# Mutating a minibinder against a Myxococcota zinc/iron-chelating domain protein

The target is a zinc/iron-chelating domain-containing protein from Myxococcota. Its binding site consists mostly of loops, with hydrophobic and charged side chains, bordered by helices.

Target sequence: MTLPVLDERIEARARSTREAHPWWPCANGCDLCCRSLPRLPEMTAAEWERLRDAIDALPADVREAIRTRTDEAPFAGPLTCPMLDRERGSCLVYEARPIVCRTYGFYAERDAGLHCNQVTLAVEDNDRDGTVVWGNGETIADDMKPFGEVISLRTWMNR

Starting 72-residue minibinder: MIFDVEHRGRRYRVDVDVEREETPRGVRYVVFVKLRDLDGDDDDEEDFILTLPEPFYYPKLHEIILDFIARR

Predicted structure:
């Protein structure tokens, strides 16, 4: 298991859900979860290396803004993701997103949905027969074990 | 619950675990499905979760599983 392989499996799950359910609210261009994070994203070492490389490729003023926003972020939300282009409503590093950002909106666990209230409401309104297929978040967590320790964005950036 | 299914000559083992869940809107059934391609490698396992409004029965679950396999 590698990050690109895991990315494709998650995207395939997300694509299947959007194709089966035209009313699905999660799509590229939605920034609701990015504006209301409970905390800064956490990620493995492998995810950080990919994200760091993407941040390093951004213009210098953008990189400095991300660092400043990360350093100034509160420990508890709601908070806006440092990587959100707040004017455009898009992620500055979309193709390098951590796994948690890719699964959110499409995955569940035994005790919780991994999605925002807009998804909850849409499913309640449109899926009385229970036809939605959710990805299993516990399996994702298992697949990520080889990728290293899970640490916050703030800690990764200050190393 | 464990059973096998066949699609286009390939065999799959299905492992189902069910939890009953109370929500503010009523009872629902959370169904954890593991699907293993018996003709593939041990790493050819997929899983997914369904949230059903009523207790499932075998013909309905079997139909959902075959539809999932066909869409892979």
């Amino acid at each position: 298991m590698t990050l690109p392989v895991l990315d494709e499996r998650i995207e395939a799950r997300a694509r299947s859900t959007r194709e089966a359910h035209p009313w699905w609210p999660c799509a590229n261009g939605c920034d609701l979860c990015c504006r209301s994070l409970p905390r800064l994203p956490e990620m493995t070492a492998a995810e950080w290396e990919r994200l760091r490389d993407a941040i390093d490729a951004l213009p210098a003023d953008v990189r400095e803004a991300i660092r400043t926003r990360t350093d100034e972020a509160p420990f508890a939300g709601p908070l806006t993701c440092p990587m959100l282009d707040r004017e455009r409503g898009s992620c500055l590093v979309y193709e390098a997103r951590p796994i948690v950002c890719r699964t959110y909106g499409f995955y569940a666990e035994r005790d919780a949905g991994l999605h925002c209230n807009q998804v909850t409401l849409a499913v309640e309104d449109n899926d009385r027969d229970g036809t939605v297929v959710w990805g299993n978040g516990e399996t994702i967590a298992d697949d990520m074990k080889p990728f290293g320790e899970v640490i916050s964005l703030r800690t990764w950036m200050n190393r | 619950m464990i059973f096998d299914v066949e699609h286009r000559g390939r065999r799959y083992r299905v492992d189902v675990d069910v939890e009953r869940e109370e929500t503010p809107r009523g009872v629902r059934y959370v169904v954890f499905v593991k699907l293993r391609d018996l003709d593939g490698d041990d790493d050819d396992e997929e899983d997914f979760i369904l949230t059903l409004p009523e207790p499932f029965y075998y013909p309905k679950l079997h139909e959902i599983i075959l539809d999932f396999i066909a869409r892979r």

The binder's fourth strand lies along target residues 129–136, while its second and third strands face target Arg110. All structures and effects described here are computed predictions that no experiment has verified. Each variant is built on the template, the best design so far, and compared with it.

## Phe48→Met

The Phe48→Met variant's predicted affinity is far lower than the template's. Phe48, in the binder's fourth strand, rests against target Val133; with methionine, no reliable binding arrangement emerges. A flexible chain may be a poor substitute for the broad ring.

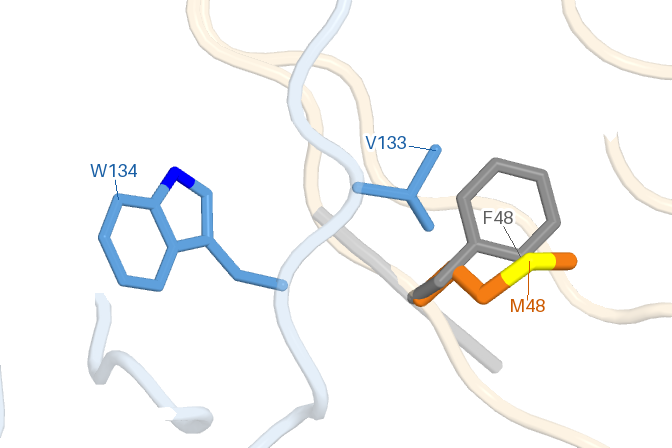
Phe48→Met beside target Val133 and Trp134, with the old side chain gray, the new one orange and target residues blue. The close-ups each come from a single predicted structure, whose polar contacts are dashed; the text goes by what most predictions agree on, which may be fewer bonds.

## Leu50→Met and Leu52→Tyr

With Leu50→Met and Leu52→Tyr, the modelled bond with the target is much weaker. These fourth-strand leucines cover target Val133 and Gly130, respectively. The variant's placement is uncertain, and neither mutation can be singled out.

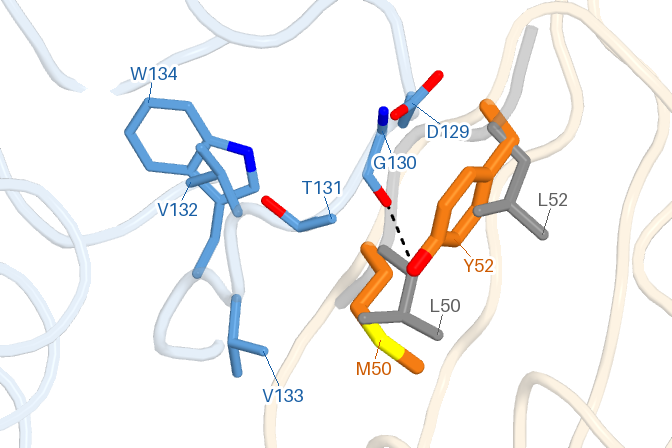
Leu50→Met and Leu52→Tyr along target residues Asp129 to Trp134.

## Asp47→Thr

Taken alone, Asp47→Thr is expected to bind less tightly than the template. Asp47, also in the fourth strand, hydrogen-bonds to target Asn136 and Thr139. The variant has no dependable pose, perhaps because threonine cannot reproduce the carboxylate's bonding geometry.

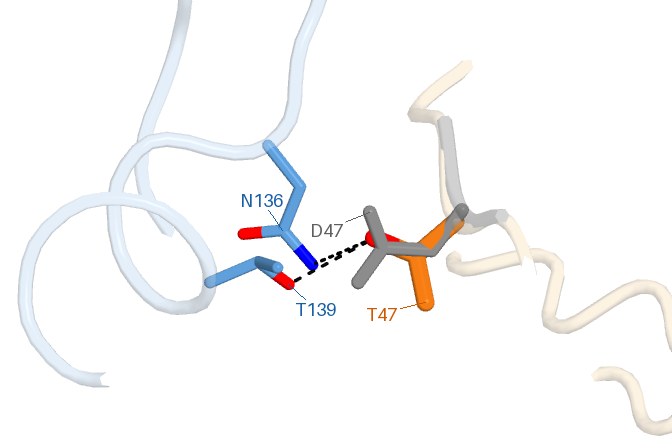
Asp47→Thr near target Asn136 and Thr139.

## Asp47→Gln and Leu50→Pro

Carrying Asp47→Gln and Leu50→Pro, the binder is predicted to engage the target far less readily. The original contacts with target Asn136, Thr139 and Val133 can no longer be traced. Glutamine is longer than aspartate and uncharged, and proline tends to disrupt strands, so either could be responsible.

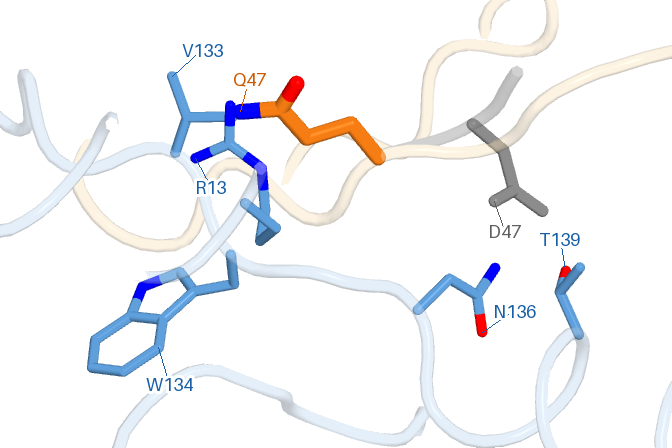
Asp47→Gln near target Asn136 and Thr139, with the variant overlaid on the template's pose.

## Ile49→Thr

In the presence of Ile49→Thr, computed binding is greatly diminished. Ile49 anchors the fourth strand, nestling against target Ala108, Trp134 and Asn136 and forming a backbone hydrogen bond with Trp134. Threonine leaves the complex ill-defined, suggesting that this spot needs more nonpolar bulk.

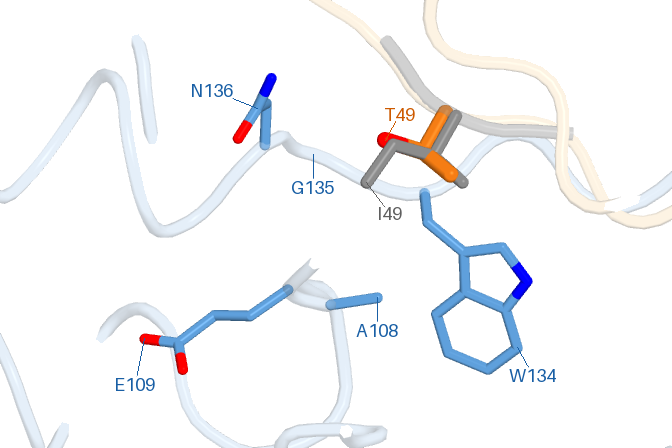
Ile49→Thr near target Ala108, Trp134 and Asn136, with the variant overlaid on the template's pose.

## Phe32→Lys and Ile49→Val

Relative to the template, Phe32→Lys with Ile49→Val greatly weakens the predicted association. Third-strand Phe32 leans on target Arg110, which could repel a lysine, while valine trims the packing surface at binder position 49. No convincing pose remains to separate these possibilities.

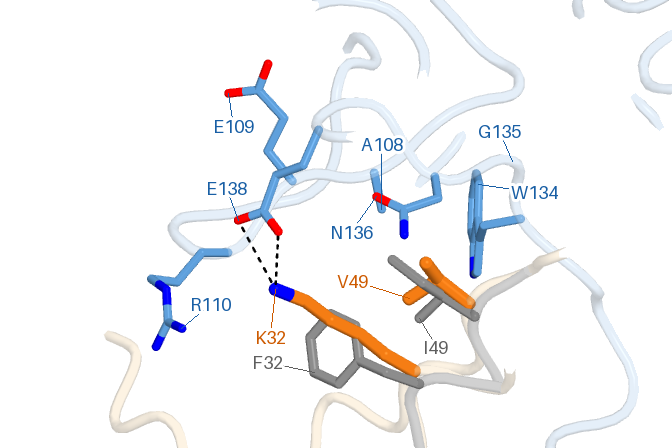
Phe32→Lys and Ile49→Val near target Ala108, Arg110 and Trp134.

## Arg25→Val, Phe32→Tyr and Pro53→Glu

Combining Arg25→Val, Phe32→Tyr and Pro53→Glu gives a much lower modelled affinity, with no settled placement. Valine cannot keep the salt bridge from the binder's loop residue Arg25 to target Glu124. Tyrosine adds a hydroxyl near target Arg110, and glutamate brings negative charge to where Pro53, in another loop, touches target Asp129. Any of these may contribute.

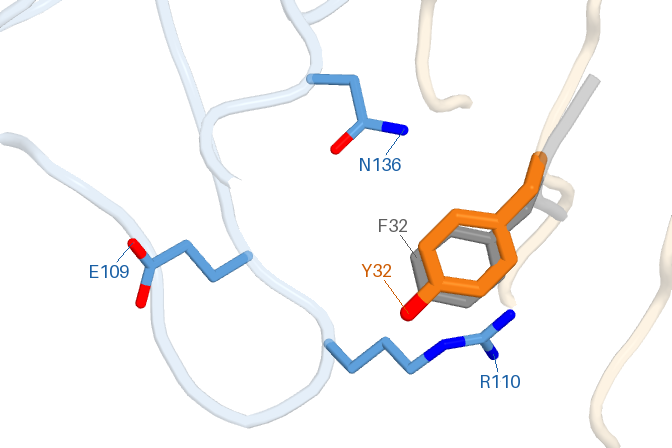
Phe32→Tyr near target Glu109, Arg110 and Asn136.

## Glu19→Leu, Phe32→Tyr and Ile49→His

In the variant with Glu19→Leu, Phe32→Tyr and Ile49→His, the predicted bond is far weaker. The binder loses the second-strand glutamate that pairs with target Arg110, alters the ring beside that arginine, and puts a polar ring where Ile49 meets target Trp134. The resulting pose is too uncertain to apportion the effect.

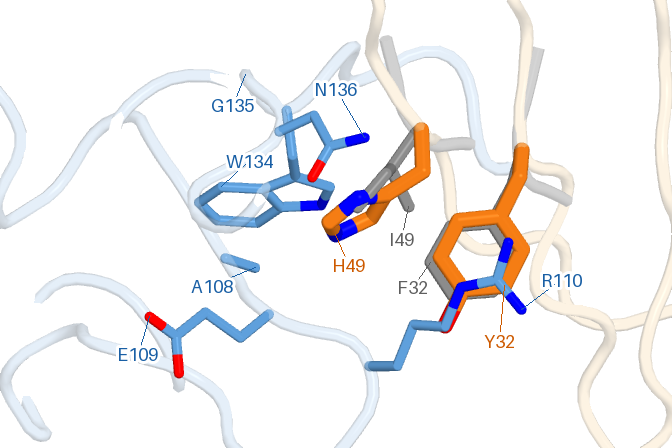
Phe32→Tyr and Ile49→His near target Arg110, Trp134 and Asn136.

## Pro53→Asp

By itself, Pro53→Asp is expected to bind much less tightly. Proline's contact with target Asp129 gives way to an unresolved interface. Repulsion between the two aspartates is a plausible cause, consistent with the earlier variant carrying glutamate here.

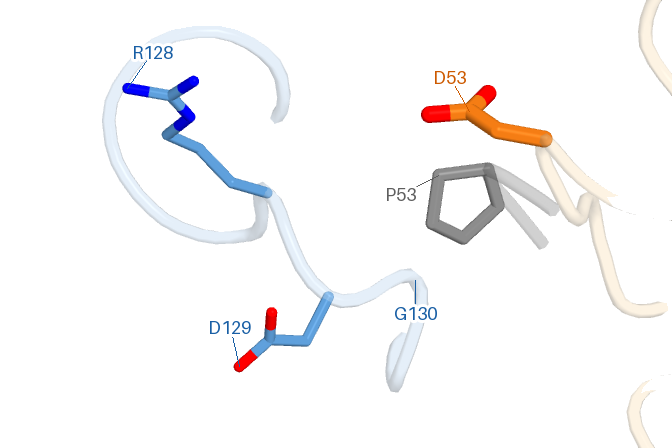
Pro53→Asp beside target Arg128, Asp129 and Gly130.

## Arg25→Tyr

With Arg25→Tyr, the binder is predicted to bind less readily, and its position becomes uncertain. Tyrosine could still lie against target Glu124 but cannot form arginine's salt bridge, so the charge probably matters.

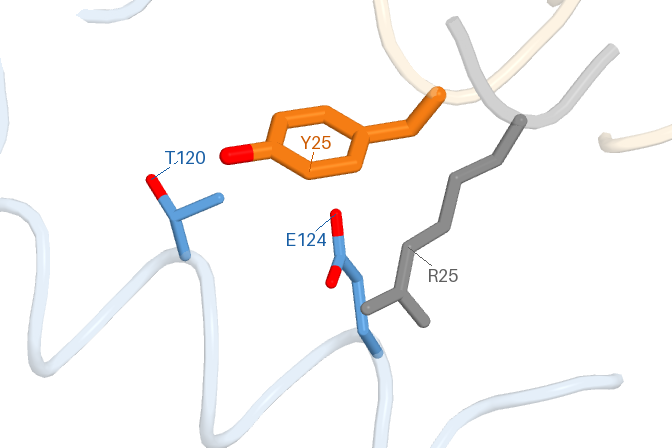
Arg25→Tyr near target Thr120 and Glu124.

## Phe32→Leu, Leu52→Arg and Pro53→Arg

In the presence of Phe32→Leu, Leu52→Arg and Pro53→Arg, modelled binding is enhanced. Arg52 keeps leucine's contact with target Gly130 and adds a hydrogen bond to the backbone of Asp129. Arg53 finds no lasting partner, and Leu32 leaves target Arg110 and only grazes Asn136.

Elsewhere, binder Val30, Ile49 and Ile64 gain contacts with target Arg110, Glu109 and Thr131, respectively, while Arg25 loses its packing against Glu124 and Asp47 against Thr139. Positive charge may suit the surroundings of Asp129, but no mutation is tested separately. All three enter the template.

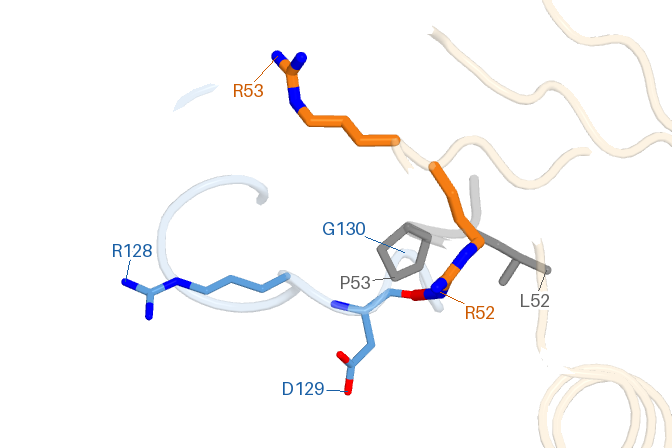
Leu52→Arg and Pro53→Arg beside target Arg128, Asp129 and Gly130.

## Thr51→Ile

Relative to the new template, Thr51→Ile strengthens the predicted association. This fourth-strand threonine only brushes target Gly130 and Trp134, whereas isoleucine settles against the tryptophan. It retains the branching that suits a strand and probably buries more nonpolar surface. The mutation is kept.

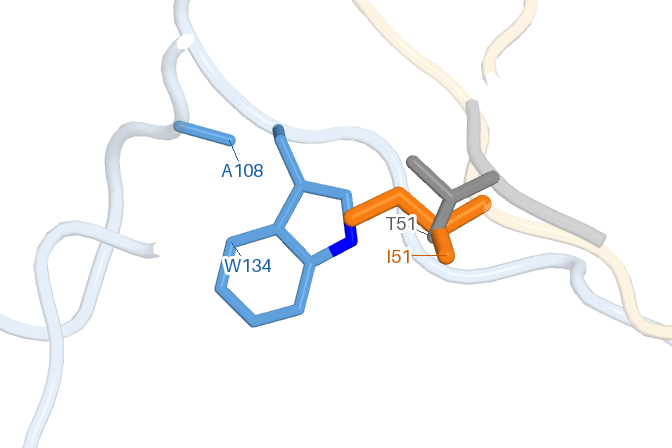
Thr51→Ile near target Ala108 and Trp134.

## Glu21→Leu

The Glu21→Leu variant's computed affinity is higher than the template's. Second-strand Glu21 sits close to target Asp111, pairing like charges. Leucine rests against that aspartate instead, likely replacing repulsion with useful contact, and is carried forward.

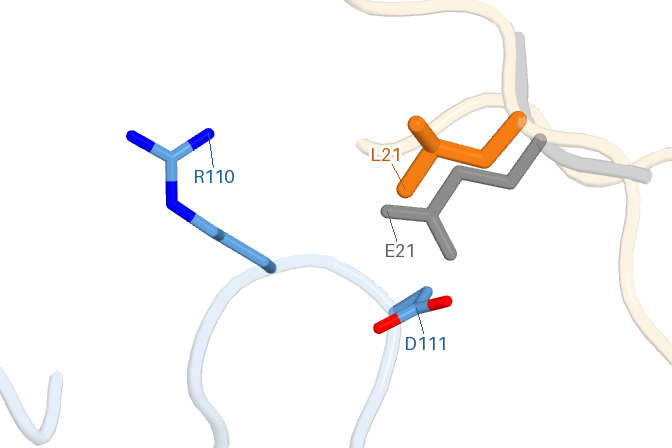
Glu21→Leu beside target Arg110 and Asp111.

## His62→Arg

In the His62→Arg variant, the modelled bond is about as strong as in the template. Neither side chain at this position in the binder's helix makes sustained contact with the target, which fits the lack of effect. The template retains histidine.

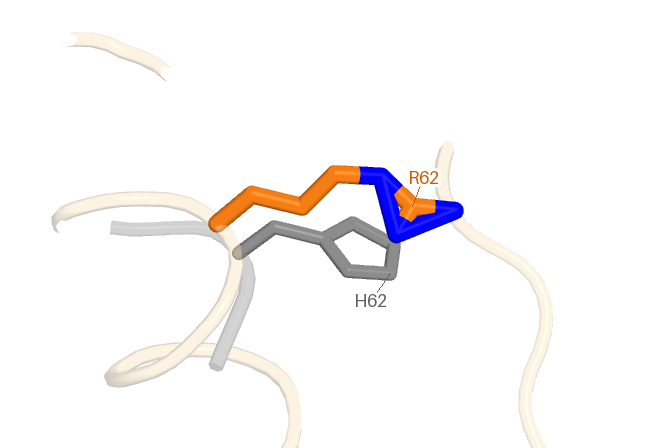
His62→Arg, with no target residue close enough to be drawn.

## Phe48→Leu

Taken alone, Phe48→Leu is expected to bind less tightly. Leucine still reaches target Val133. Binder Asp47 trades its original hydrogen bond to target Asn136 for one between their backbones and regains contact with Thr139, while binder Val30 meets target Asp111.

Together with the methionine variant, this suggests that position 48 benefits from an aromatic ring beyond simple hydrophobicity. Phenylalanine stays.

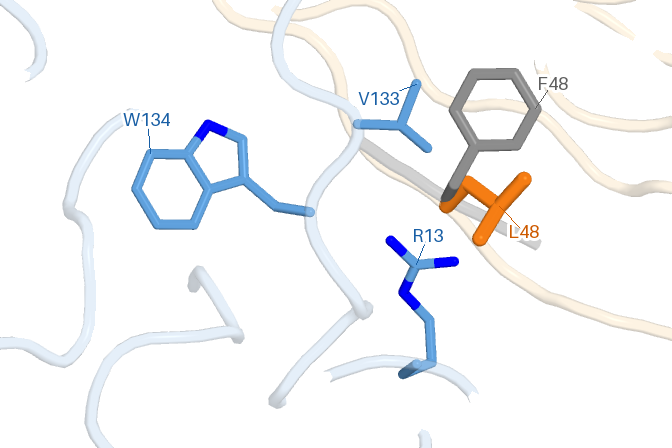
Phe48→Leu near target Arg13, Val133 and Trp134.

## Phe68→Leu and Arg71→Leu

With Phe68→Leu and Arg71→Leu in its helix, the binder is predicted to bind less readily. Leu68 keeps the contact with target Val133. Arg71 skims target Ser16, and its replacement merely skims Ser16, Glu19 and Ala20.

Binder Val30, Phe48 and Leu50 gain contacts with target Asp111, Arg13 and Thr131, respectively, but Ile49 loses Ala108. A smaller side chain over Val133 may be the cost, though the mutations are not separated. Neither is kept.

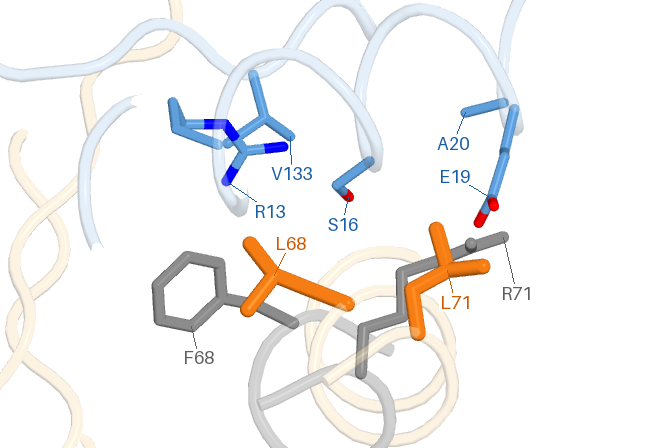
Phe68→Leu and Arg71→Leu near target Ser16, Glu19, Ala20 and Val133.

## Phe56→Val and Tyr57→Asp

In the presence of Phe56→Val and Tyr57→Asp, computed binding is enhanced. These binder loop positions hold no persistent target contact before or after. Binder Val30 gains a contact with target Asp111, but so it does in the two preceding variants, so the contacts do not explain the result. Both mutations join the template.

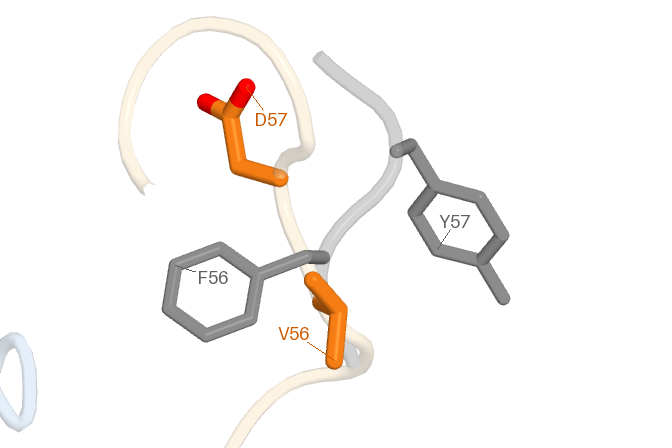
Phe56→Val and Tyr57→Asp, with no target residue close enough to be drawn.

## Thr23→Ile and Ile51→Val

Relative to the template, Thr23→Ile with Ile51→Val leaves the predicted association essentially unaltered. Binder loop position 23 loses its faint touch on target Asp111. Ile51 lies against target Asp111 and Trp134, whereas valine only grazes Gly130 and Trp134. The contacts do not show why this lost packing is tolerated, and the template stands.

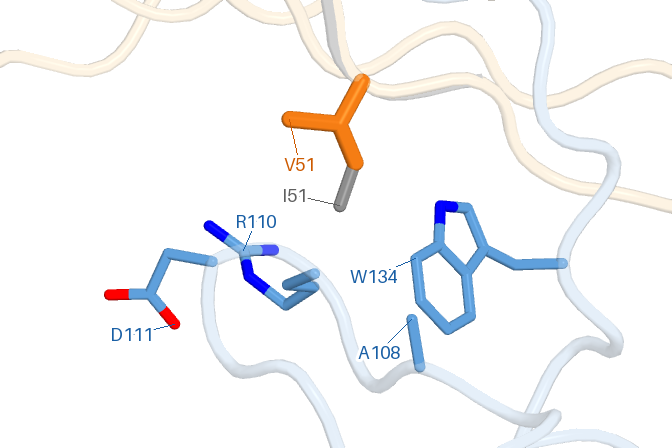
Ile51→Val near target Ala108, Asp111 and Trp134.

## The resulting design

The best design carries Glu21→Leu, Phe32→Leu, Thr51→Ile, Leu52→Arg, Pro53→Arg, Phe56→Val and Tyr57→Asp. It is predicted to bind far better than the starting design, with a confidently modelled interface.

Final sequence: MIFDVEHRGRRYRVDVDVERLETPRGVRYVVLVKLRDLDGDDDDEEDFILIRREPVDYPKLHEIILDFIARR

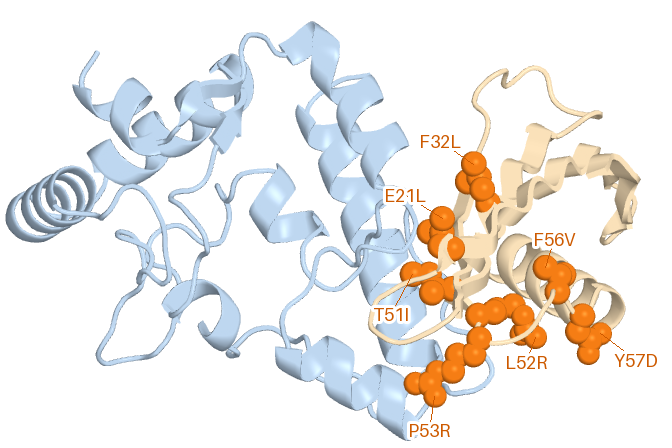
The final complex, with the target pale blue, the binder pale orange and side chains that differ from the start as orange spheres.

## What this target wants from a binder

The predictions favor a strand that hydrogen-bonds to the backbone of target Trp134, with nonpolar side chains on both faces. Binder Phe48 and Leu50, joined by Phe68 from the helix, cover target Val133, and position 48 does best with its aromatic ring. Ile49 fits against target Ala108 and Asn136. Isoleucine at binder position 51 serves Trp134 better than threonine, although valine is tolerated in combination.

Around this core, the predictions favor binder Asp47 for hydrogen bonds to target Asn136 and Thr139, Arg25 opposite target Glu124, and uncharged Leu21 against target Asp111. The best design also pairs binder Glu19 with target Arg110 and Arg52 with the backbone of target Asp129, though neither is tested alone.

The predictions disfavor acidic side chains facing target Asp111 or Asp129, polar replacements for binder Ile49, and giving up the ring at position 48 or the charge at position 25.